Scientist: The surface this binder covers, on a DUF4440 domain-containing protein, combines nonpolar strand residues with nearby helices, loops and charged side chains.

The target sequence is: MSLALLLGALVALSPADTEQAKVLATIDAAFAGITARDSAAIAAQLRVTGTATVIMEKPDGTRTVRNVPLAAWAEASPGTEHYEERMIAPEVRVEGEMASVWGPYTFAIDGTVRHCGFQHFDLVREAGQWKIQNVTWSVRTAGCPPK

The starting 94-residue minibinder is: MKTFDDLTPEEKAEVEKAVDEEMAEILKESGVSPDDESDEKKIDAFLDAFLDKVINGQPEFYEEADGITVKELYDIIYKYLIEFKAQKLLKEKQ

Modelled complex:
């Protein structure tokens, strides 16, 4: 093993890799809040001035677009079914105090994927904390990845 | 786990009034009456108006509403909204 390879590996470590992990941790905390049905836990990951935009694909293939304050996204659904939301291999980009996350997601209910689509998150770091500024996502119930 | 049934009579009345007001708005926006004969367009309009009120609503409602009456869908949505608002009130008390 050469000394140059050791030094190269140390130089390859970057603050951006650490910030990417923090950005994903914010999204994972929001998803954990969804699983817990805990509106306050979800809202803690959000900026109050943000927006949520959903593109819903109906069974007949038509689509609607809705845009609401981001706080509405934090409102947990009632019930006892086990929810699990996951992004699959998301792309993360960070520049200073801004970040974006893009990727496909699944939403499972009691271990079965019930809907899926793509999600895009805009995030802002404010007072040392990454917060979701906007979320845009699509929803369909057909053609989802298998469990 | 506490539900709507665990609320005081005054709290239940508050939740029911809020749901009644929201359901009236959904019916108005969709142009649908619970007494209407069922068709796919009326069911779809009712669901669209409902899901506009609850951003994280279940898209599976479109599949589950297939073949039911407007009145049956009304009752399903009403029960959902009752528990939705009851859970918000219960969490505010904690």
């Amino acid at each position: 093993m050469s000394l140059a390879l050791l030094l190269g590996a140390l130089v390859a470590l970057s603050p951006a890799d650490t910030e990417q992990a923090k950005v994903l941790a914010t999204i994972d905390a929001a998803f954990a809040g969804i699983t817990a049905r805990d509106s306050a836990a979800i809202a803690a990951q959000l900026r109050v001035t943000g927006t949520a935009t959903v593109i819903m694909e109906k069974p007949d293939g038509t689509r609607t677009v809705r845009n609401v304050p981001l706080a509405a996204w934090a409102e947990a659904s009632p019930g006892t079914e086990h929810y699990e939301e996951r992004m699959i291999a998301p792309e993360v980009r960070v520049e200073g105090e801004m970040a974006s996350v893009w990727g496909p997601y699944t939403f499972a209910i009691d271990g079965t994927v019930r809907h899926c689509g793509f999600q895009h998150f805009d995030l802002v770091r404010e007072a040392g904390q990454w917060k979701i500024q906007n979320v845009t996502w699509s929803v369909r119930t057909a053609g989802c990845p298998p469990k | 786990m506490k539900t709507f049934d665990d609320l005081t009579p005054e709290e239940k009345a508050e939740v029911e009034k809020a749901v009644d007001e929201e359901m009236a708005e959904i019916l108005k926006e969709s142009g649908v009456s619970p007494d209407d004969e069922s068709d796919e367009k009326k069911i779809d309009a009712f669901l669209d108006a409902f899901l506009d009120k609850v951003i994280n609503g279940q898209p599976e409602f479109y599949e589950e509403a297939d073949g039911i009456t407007v009145k049956e869908l009304y009752d399903i949505i009403y029960k959902y909204l009752i528990e939705f608002k009851a859970q918000k009130l219960l969490k505010e008390k904690q």

Colleague: All the structures and binding effects we discuss are inferred by computation, not measured.

Scientist: With Asp44→Tyr and Pro59→Leu, does the binder hold on as well as before?

Colleague: No, predicted binding is far weaker. Originally, Asp44 in binder helix 2 forms a salt bridge with target Lys58, and Pro59 in helix 3 rests against target Met56, His115, Val139 and Thr141. This candidate has no reliable placement; added bulk at either position may be responsible.

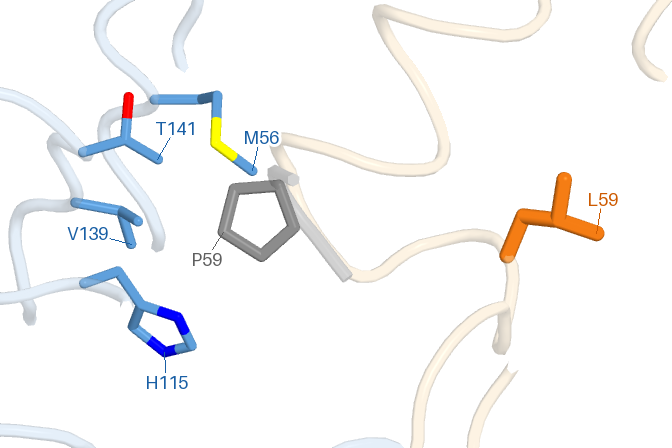
Pro59→Leu is overlaid on the earlier pose near target Met56, His115, Val139 and Thr141, with the old side chain gray, the new orange and target residues blue. Each close-up shows one of several predicted models, with close polar atoms joined by dashes; the text counts only contacts that most of the models share.

Scientist: What would you expect from Pro59→Ala and Phe84→Leu?

Colleague: Stronger binding, probably, and both carry forward. Ala59 keeps target Met56 and His115, while Leu84 in helix 4 keeps target Pro78. Binder Gln58 gains target Val54, Met56 and Arg66, so the smaller side chains may let helix 3 settle differently.

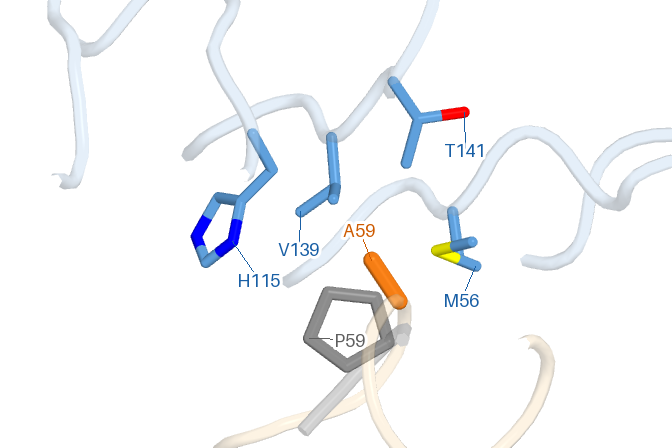
Pro59→Ala is shown with target Met56, His115, Val139 and Thr141.

Scientist: Could Leu51→Ala, Asp52→Asn and Asp66→Gln boost affinity?

Colleague: No, predicted binding stays about level, so none is kept. In helix 2, Ala51 only grazes target Arg66, which leucine lay against, and Asn52 replaces a salt bridge to it with a hydrogen bond. Loop residue Gln66 gains target Pro59, perhaps offsetting the lost packing.

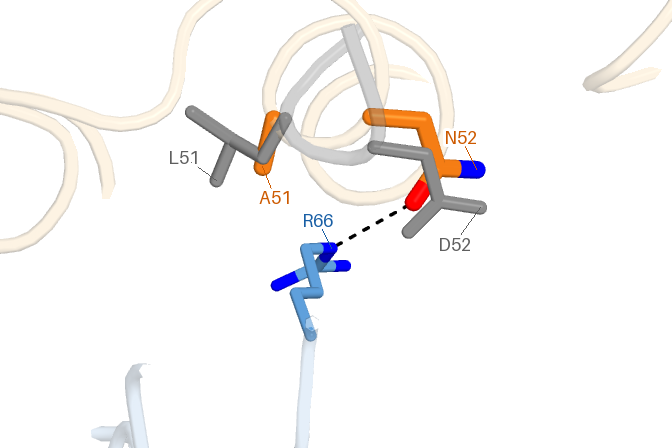
Asp52→Asn and Leu51→Ala are shown with target Arg66.

Scientist: Would Glu40→Lys with Gly57→Pro bind more weakly than the best design so far, or more strongly?

Colleague: More weakly, by prediction. Lys40 gains a salt bridge to target Asp60 and Pro57 meets target Trp137, but binder Gln58 loses target Val54, Met56 and Arg66. Proline may distort helix 3.

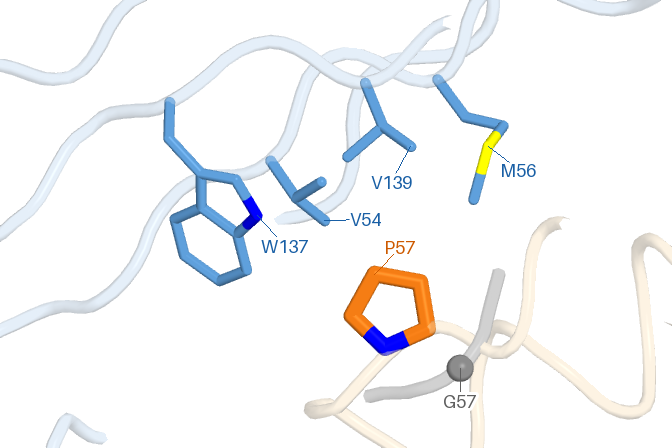
Gly57→Pro is shown with target Val54, Met56, Trp137 and Val139.

Scientist: Does a candidate with Asp52→Asn, Asp66→Gln and Asp75→Glu hold on as well?

Colleague: Yes, it is predicted to hold even better, and all three stay. Asn52 trades its salt bridge for hydrogen bonding and packing with target Arg66, which also gains a hydrogen bond from binder Tyr62. Gln66 skims target Pro59, and binder Glu75 makes no lasting contact. Retaining binder Leu51 may help, though that isn't isolated.

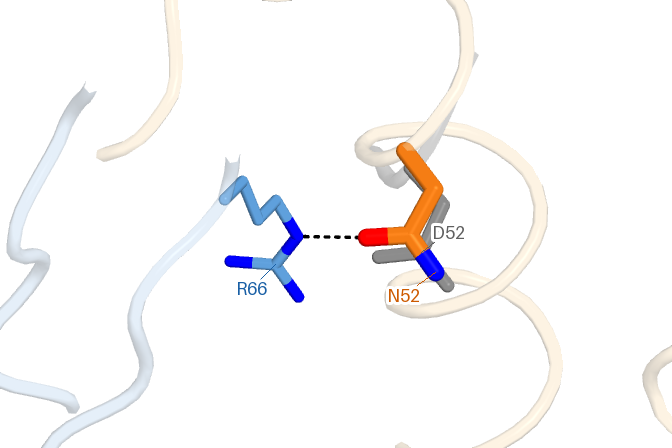
Asp52→Asn is shown with target Arg66.

Scientist: What should I expect from Asp44→Thr, Leu51→His and Tyr80→His?

Colleague: Expect much weaker binding, with no dependable pose. The original residues respectively pair with target Lys58, lean on target Arg66, and engage target Ser77 and Pro78. With separate patches changing together, the cause is unresolved.

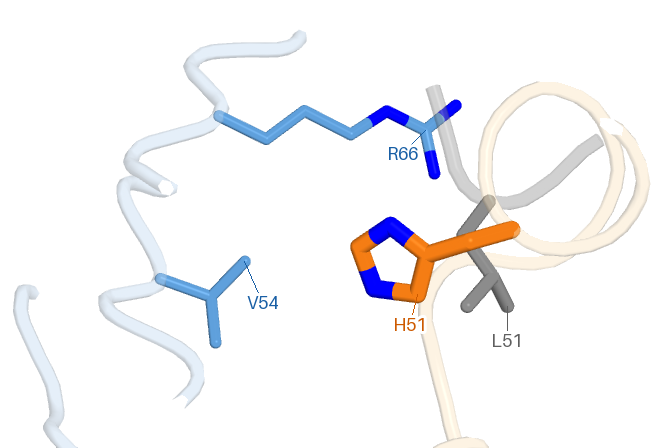
Leu51→His is shown with target Val54 and Arg66.

Scientist: Could Glu63→His, Glu83→Thr and Leu84→Lys strengthen binding?

Colleague: No, computed binding drops sharply, and placement is uncertain. Beforehand, Glu63 grazes target Arg114, Glu83 rests on target Pro78, and Leu84 brushes that same loop. Shortening one helix 4 side chain and charging its neighbor may spoil this fit.

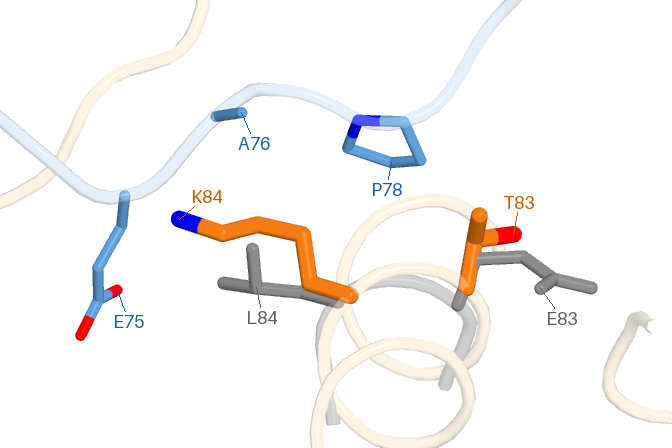
Leu84→Lys and Glu83→Thr are overlaid on the earlier pose near target Glu75, Ala76 and Pro78.

Scientist: Would Ile55→Asp, Ala59→Thr and Lys91→Ser make binding weaker or stronger?

Colleague: Weaker, the predictions say. Ile55 in helix 3 covers target Val54, Val68, Ala72 and Trp137, a nonpolar patch that probably disfavors charge; Asp55 engages only target Arg66. Thr59 also loses target Met56 and His115, and Ser91 loses the salt bridge to target Asp38.

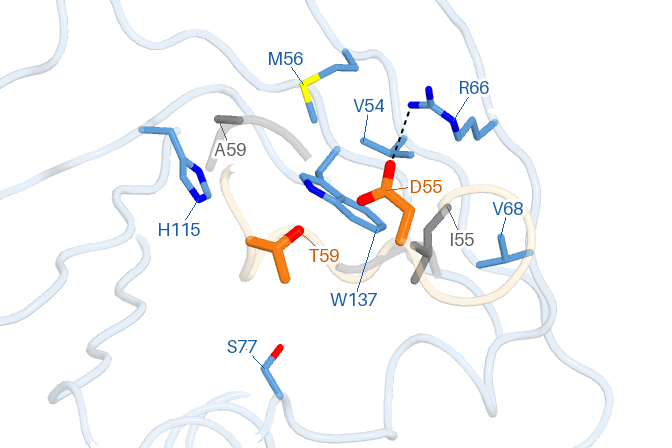
Ile55→Asp and Ala59→Thr are shown with target Val54, Met56, Arg66, Val68, His115 and Trp137.

Scientist: Does the binder hold as well with Asp48→Thr, Leu51→Glu and Gln66→Phe?

Colleague: No, its modelled hold is far poorer, with no trustworthy pose. Asp48 ordinarily pairs with target Lys58 and Arg66, Leu51 lies against that arginine, and Gln66 skims target Pro59. Disrupting helix 2's charge pairing and packing is a plausible cause.

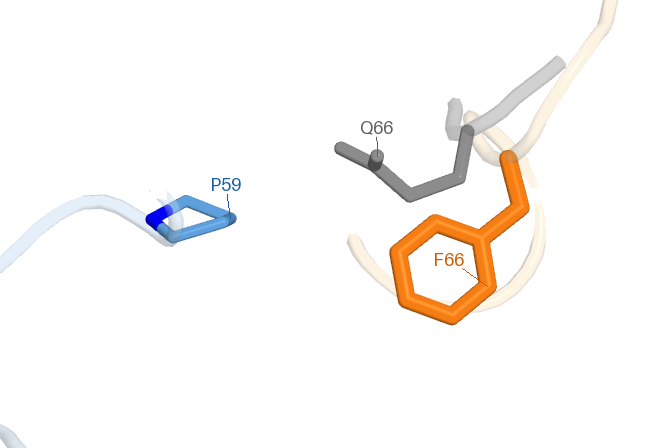
Gln66→Phe is overlaid on the earlier pose near target Pro59.

Scientist: What would you expect from Asp20→Lys and Glu83→Gln?

Colleague: Expect roughly unchanged binding, so neither is kept. Position 20 in helix 1 has no stable target contact either way. Gln83 meets target Pro78 as glutamate does, suggesting that this contact needs no charge.

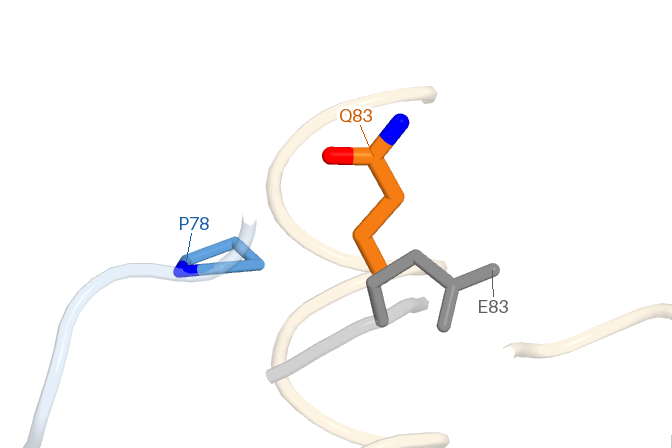
Glu83→Gln is shown with target Pro78.

Scientist: Could Ile55→Pro and Leu84→Glu raise affinity?

Colleague: No, predicted affinity falls steeply, and no convincing complex emerges. Proline replaces the isoleucine covering the nonpolar patch around target Trp137 and removes a backbone hydrogen-bond donor. Glu84 may also be repelled by target Glu75, which leucine brushes.

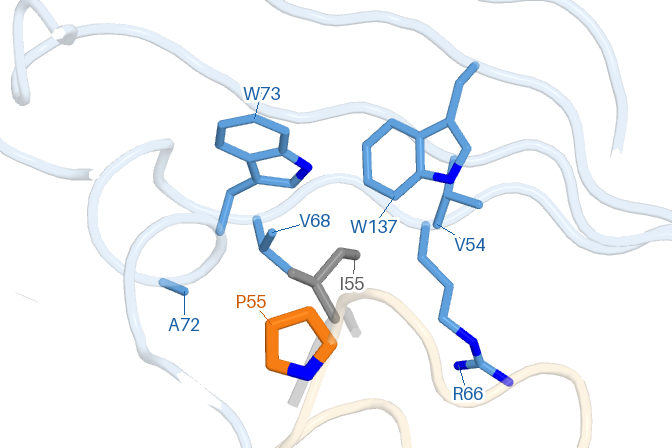
Ile55→Pro is shown with target Val54, Arg66, Val68, Ala72, Trp73 and Trp137.

Scientist: Is binding weaker or stronger with Asp44→Glu, Glu60→Asp and Tyr62→Lys?

Colleague: Far weaker, by prediction, with no settled pose. Changing the acids' lengths may misalign Asp44's salt bridge to target Lys58 and Glu60's hydrogen bond to target His115. Lys62 replaces a ring lying against target Met56, Lys58 and Pro59, bringing positive charge to an already positive area.

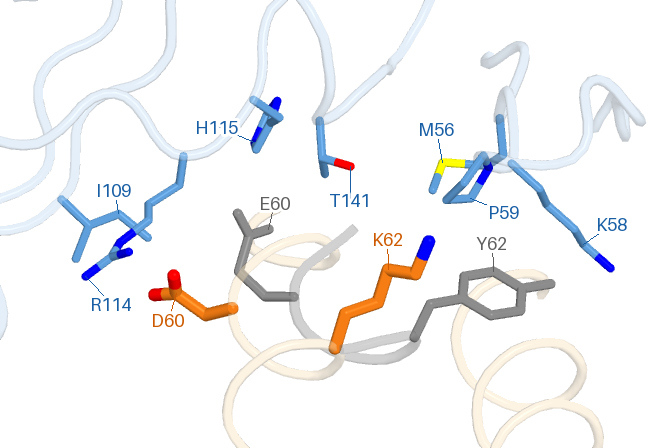
Tyr62→Lys and Glu60→Asp are shown with target Met56, Lys58, Pro59, Ile109 and His115.

Scientist: Does the hold stay as good with Glu63→His and Gln66→Val?

Colleague: No, it is computed to be far worse. His63 grazes target Arg114 as before, and Val66 loses a light touch on target Pro59. Binder Asn52 and Ile55 lose packing against target Arg66, and binder Gln58 against target Val54. These modest changes don't fully explain the drop.

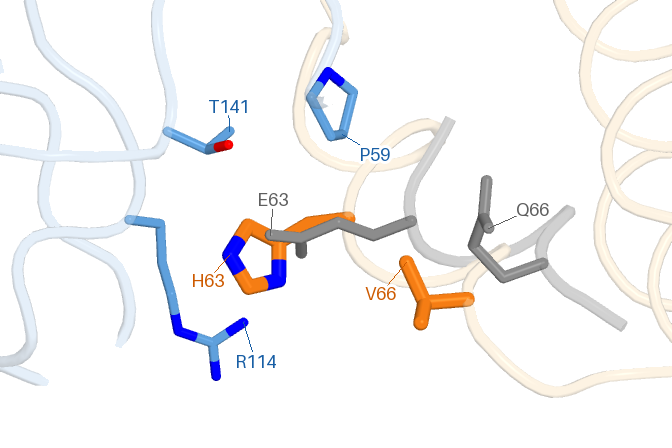
Glu63→His and Gln66→Val are shown with target Pro59, Arg114 and Thr141.

Scientist: What do you expect from Val54→Tyr, Ile68→Val and Lys79→Glu in the binder?

Colleague: Expect stronger binding, making this the best design so far. Loop residue Tyr54 newly brushes target Glu75, the other two positions make no lasting contact before or after, and binder Ala59 loses target Met56. The contacts leave the gain unexplained.

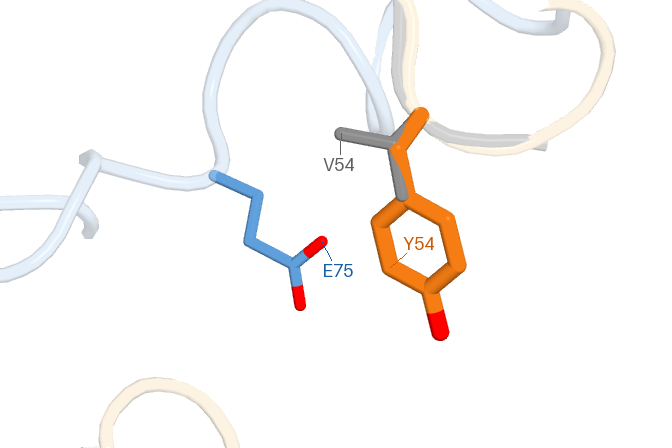
Binder Val54→Tyr is shown with target Glu75.

Scientist: Could Leu51→Pro and Leu84→Phe boost binding?

Colleague: No, they are predicted to reduce it greatly, leaving no reliable pose. Leu51 lies against target Arg66, and Leu84 against target Glu75 and Pro78. Since the starting design accommodates Phe84, proline disrupting helix 2 is the likelier cause.

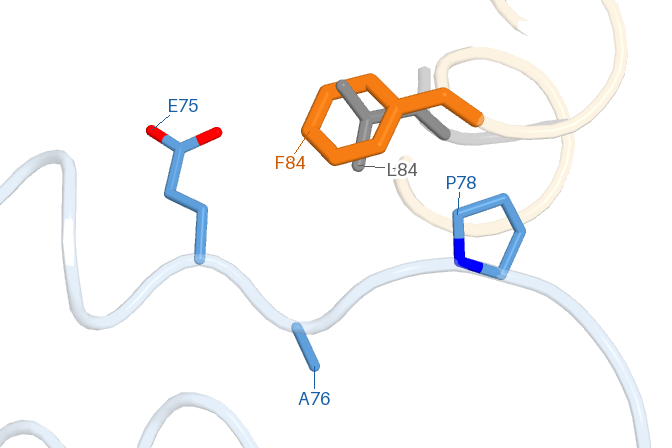
Leu84→Phe is shown with target Glu75, Ala76 and Pro78.

Scientist: Would Gln58→Leu with Glu60→Leu bind more weakly or more strongly?

Colleague: More strongly, by prediction, and both carry forward. Leu58 keeps target Val54 and Met56 without glutamine's hydrogen bond to target Arg66; Leu60 leaves target Ile109 and His115. The binder shifts, losing its salt bridges to target Lys58 while Tyr62 gains target His115 and Val139. Better nonpolar packing may outweigh the polar losses.

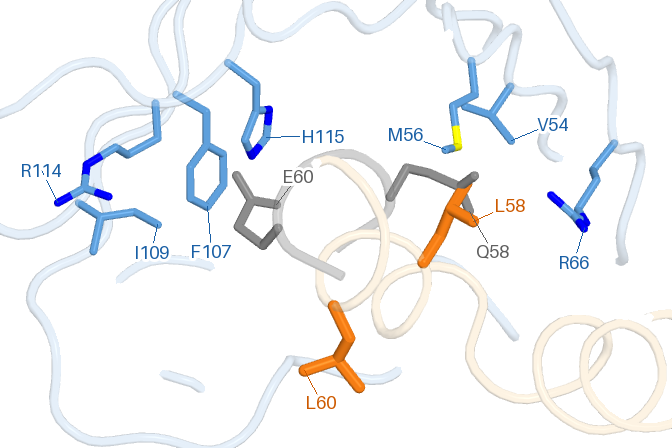
Gln58→Leu and Glu60→Leu are shown with target Val54, Met56, Arg66, Ile109 and His115.

Scientist: Does a candidate with Leu58→Tyr, Tyr78→Arg and Leu84→Phe hold as well?

Colleague: No, modelled binding is far weaker. Tyr58 leaves target Val54 for target His115, Trp137 and Val139, possibly displacing binder Tyr62, which loses that histidine. Phe84 adds target Glu75, and binder position 78 stays off the interface. Extra contacts need not mean a better fit.

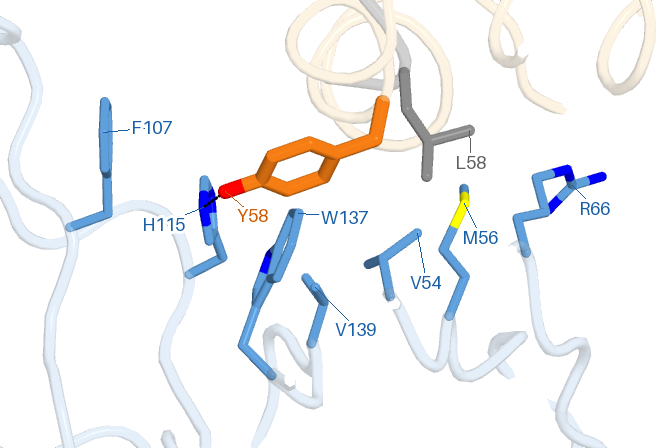
Leu58→Tyr is shown with target Val54, Met56, His115, Trp137 and Val139.

Scientist: What would you expect from Ile55→Leu and Glu63→Ala?

Colleague: Expect much weaker binding. Leu55 keeps most of isoleucine's partners but loses target Val54, while Ala63 loses target Thr141. Branching at position 55 may matter, though neither mutation is tried alone.

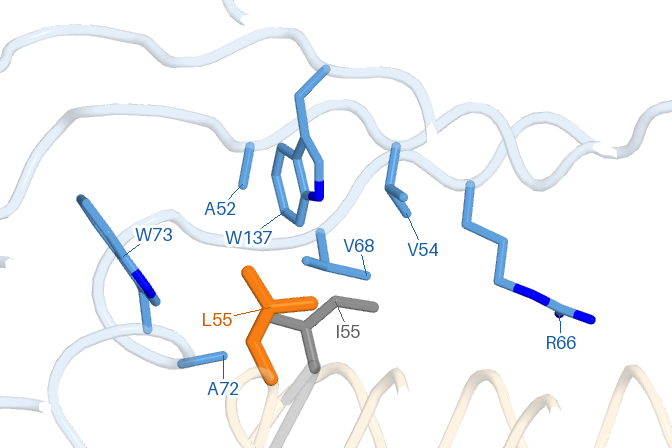
Ile55→Leu is shown with target Val54, Val68, Ala72, Trp73 and Trp137.

Scientist: Which design is best overall?

Colleague: The one combining Asp52→Asn, Val54→Tyr, Gln58→Leu, Pro59→Ala, Glu60→Leu, Asp66→Gln, Ile68→Val, Asp75→Glu, Lys79→Glu and Phe84→Leu. It is predicted to bind far better than the start, with a confidently modelled interface.

Its sequence is: MKTFDDLTPEEKAEVEKAVDEEMAEILKESGVSPDDESDEKKIDAFLDAFLNKYINGLALFYEEAQGVTVKELYEIIYEYLIELKAQKLLKEKQ

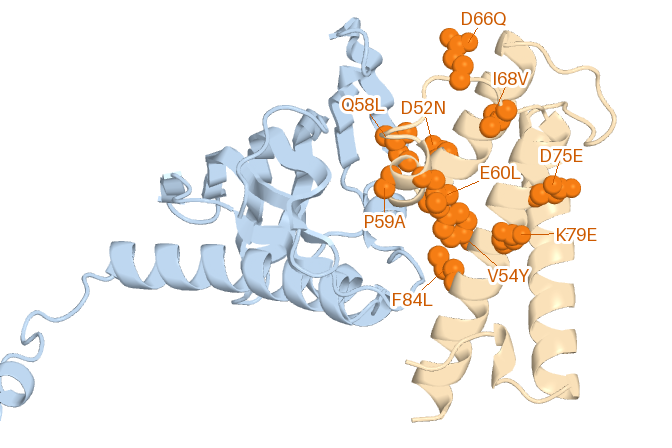
The final complex shows the target in pale blue and the binder in pale orange, with side chains that differ from the start as orange spheres.

Scientist: So what does this target want from a binder?

Colleague: The predictions favor a closely fitted nonpolar center: binder Ile55 on target Val54, Val68, Ala72, Trp73 and Trp137, binder Leu58 on target Val54 and Met56, and aromatic binder Tyr62 on target Met56, His115 and Val139, with a small alanine at binder position 59.

Around that, they favor acidic Asp48 and nonpolar Leu51 against target Arg66, and helix 4's Tyr80, Leu84 and a glutamate or glutamine at 83 against target Pro78. Salt bridges to target Lys58 appear dispensable in the shifted pose.

They disfavor proline at binder positions 51, 55 and 57, charge at 51, 55, 62 and 84, and tyrosine at 58. Because the mutations come in groups, each of these preferences remains an inference.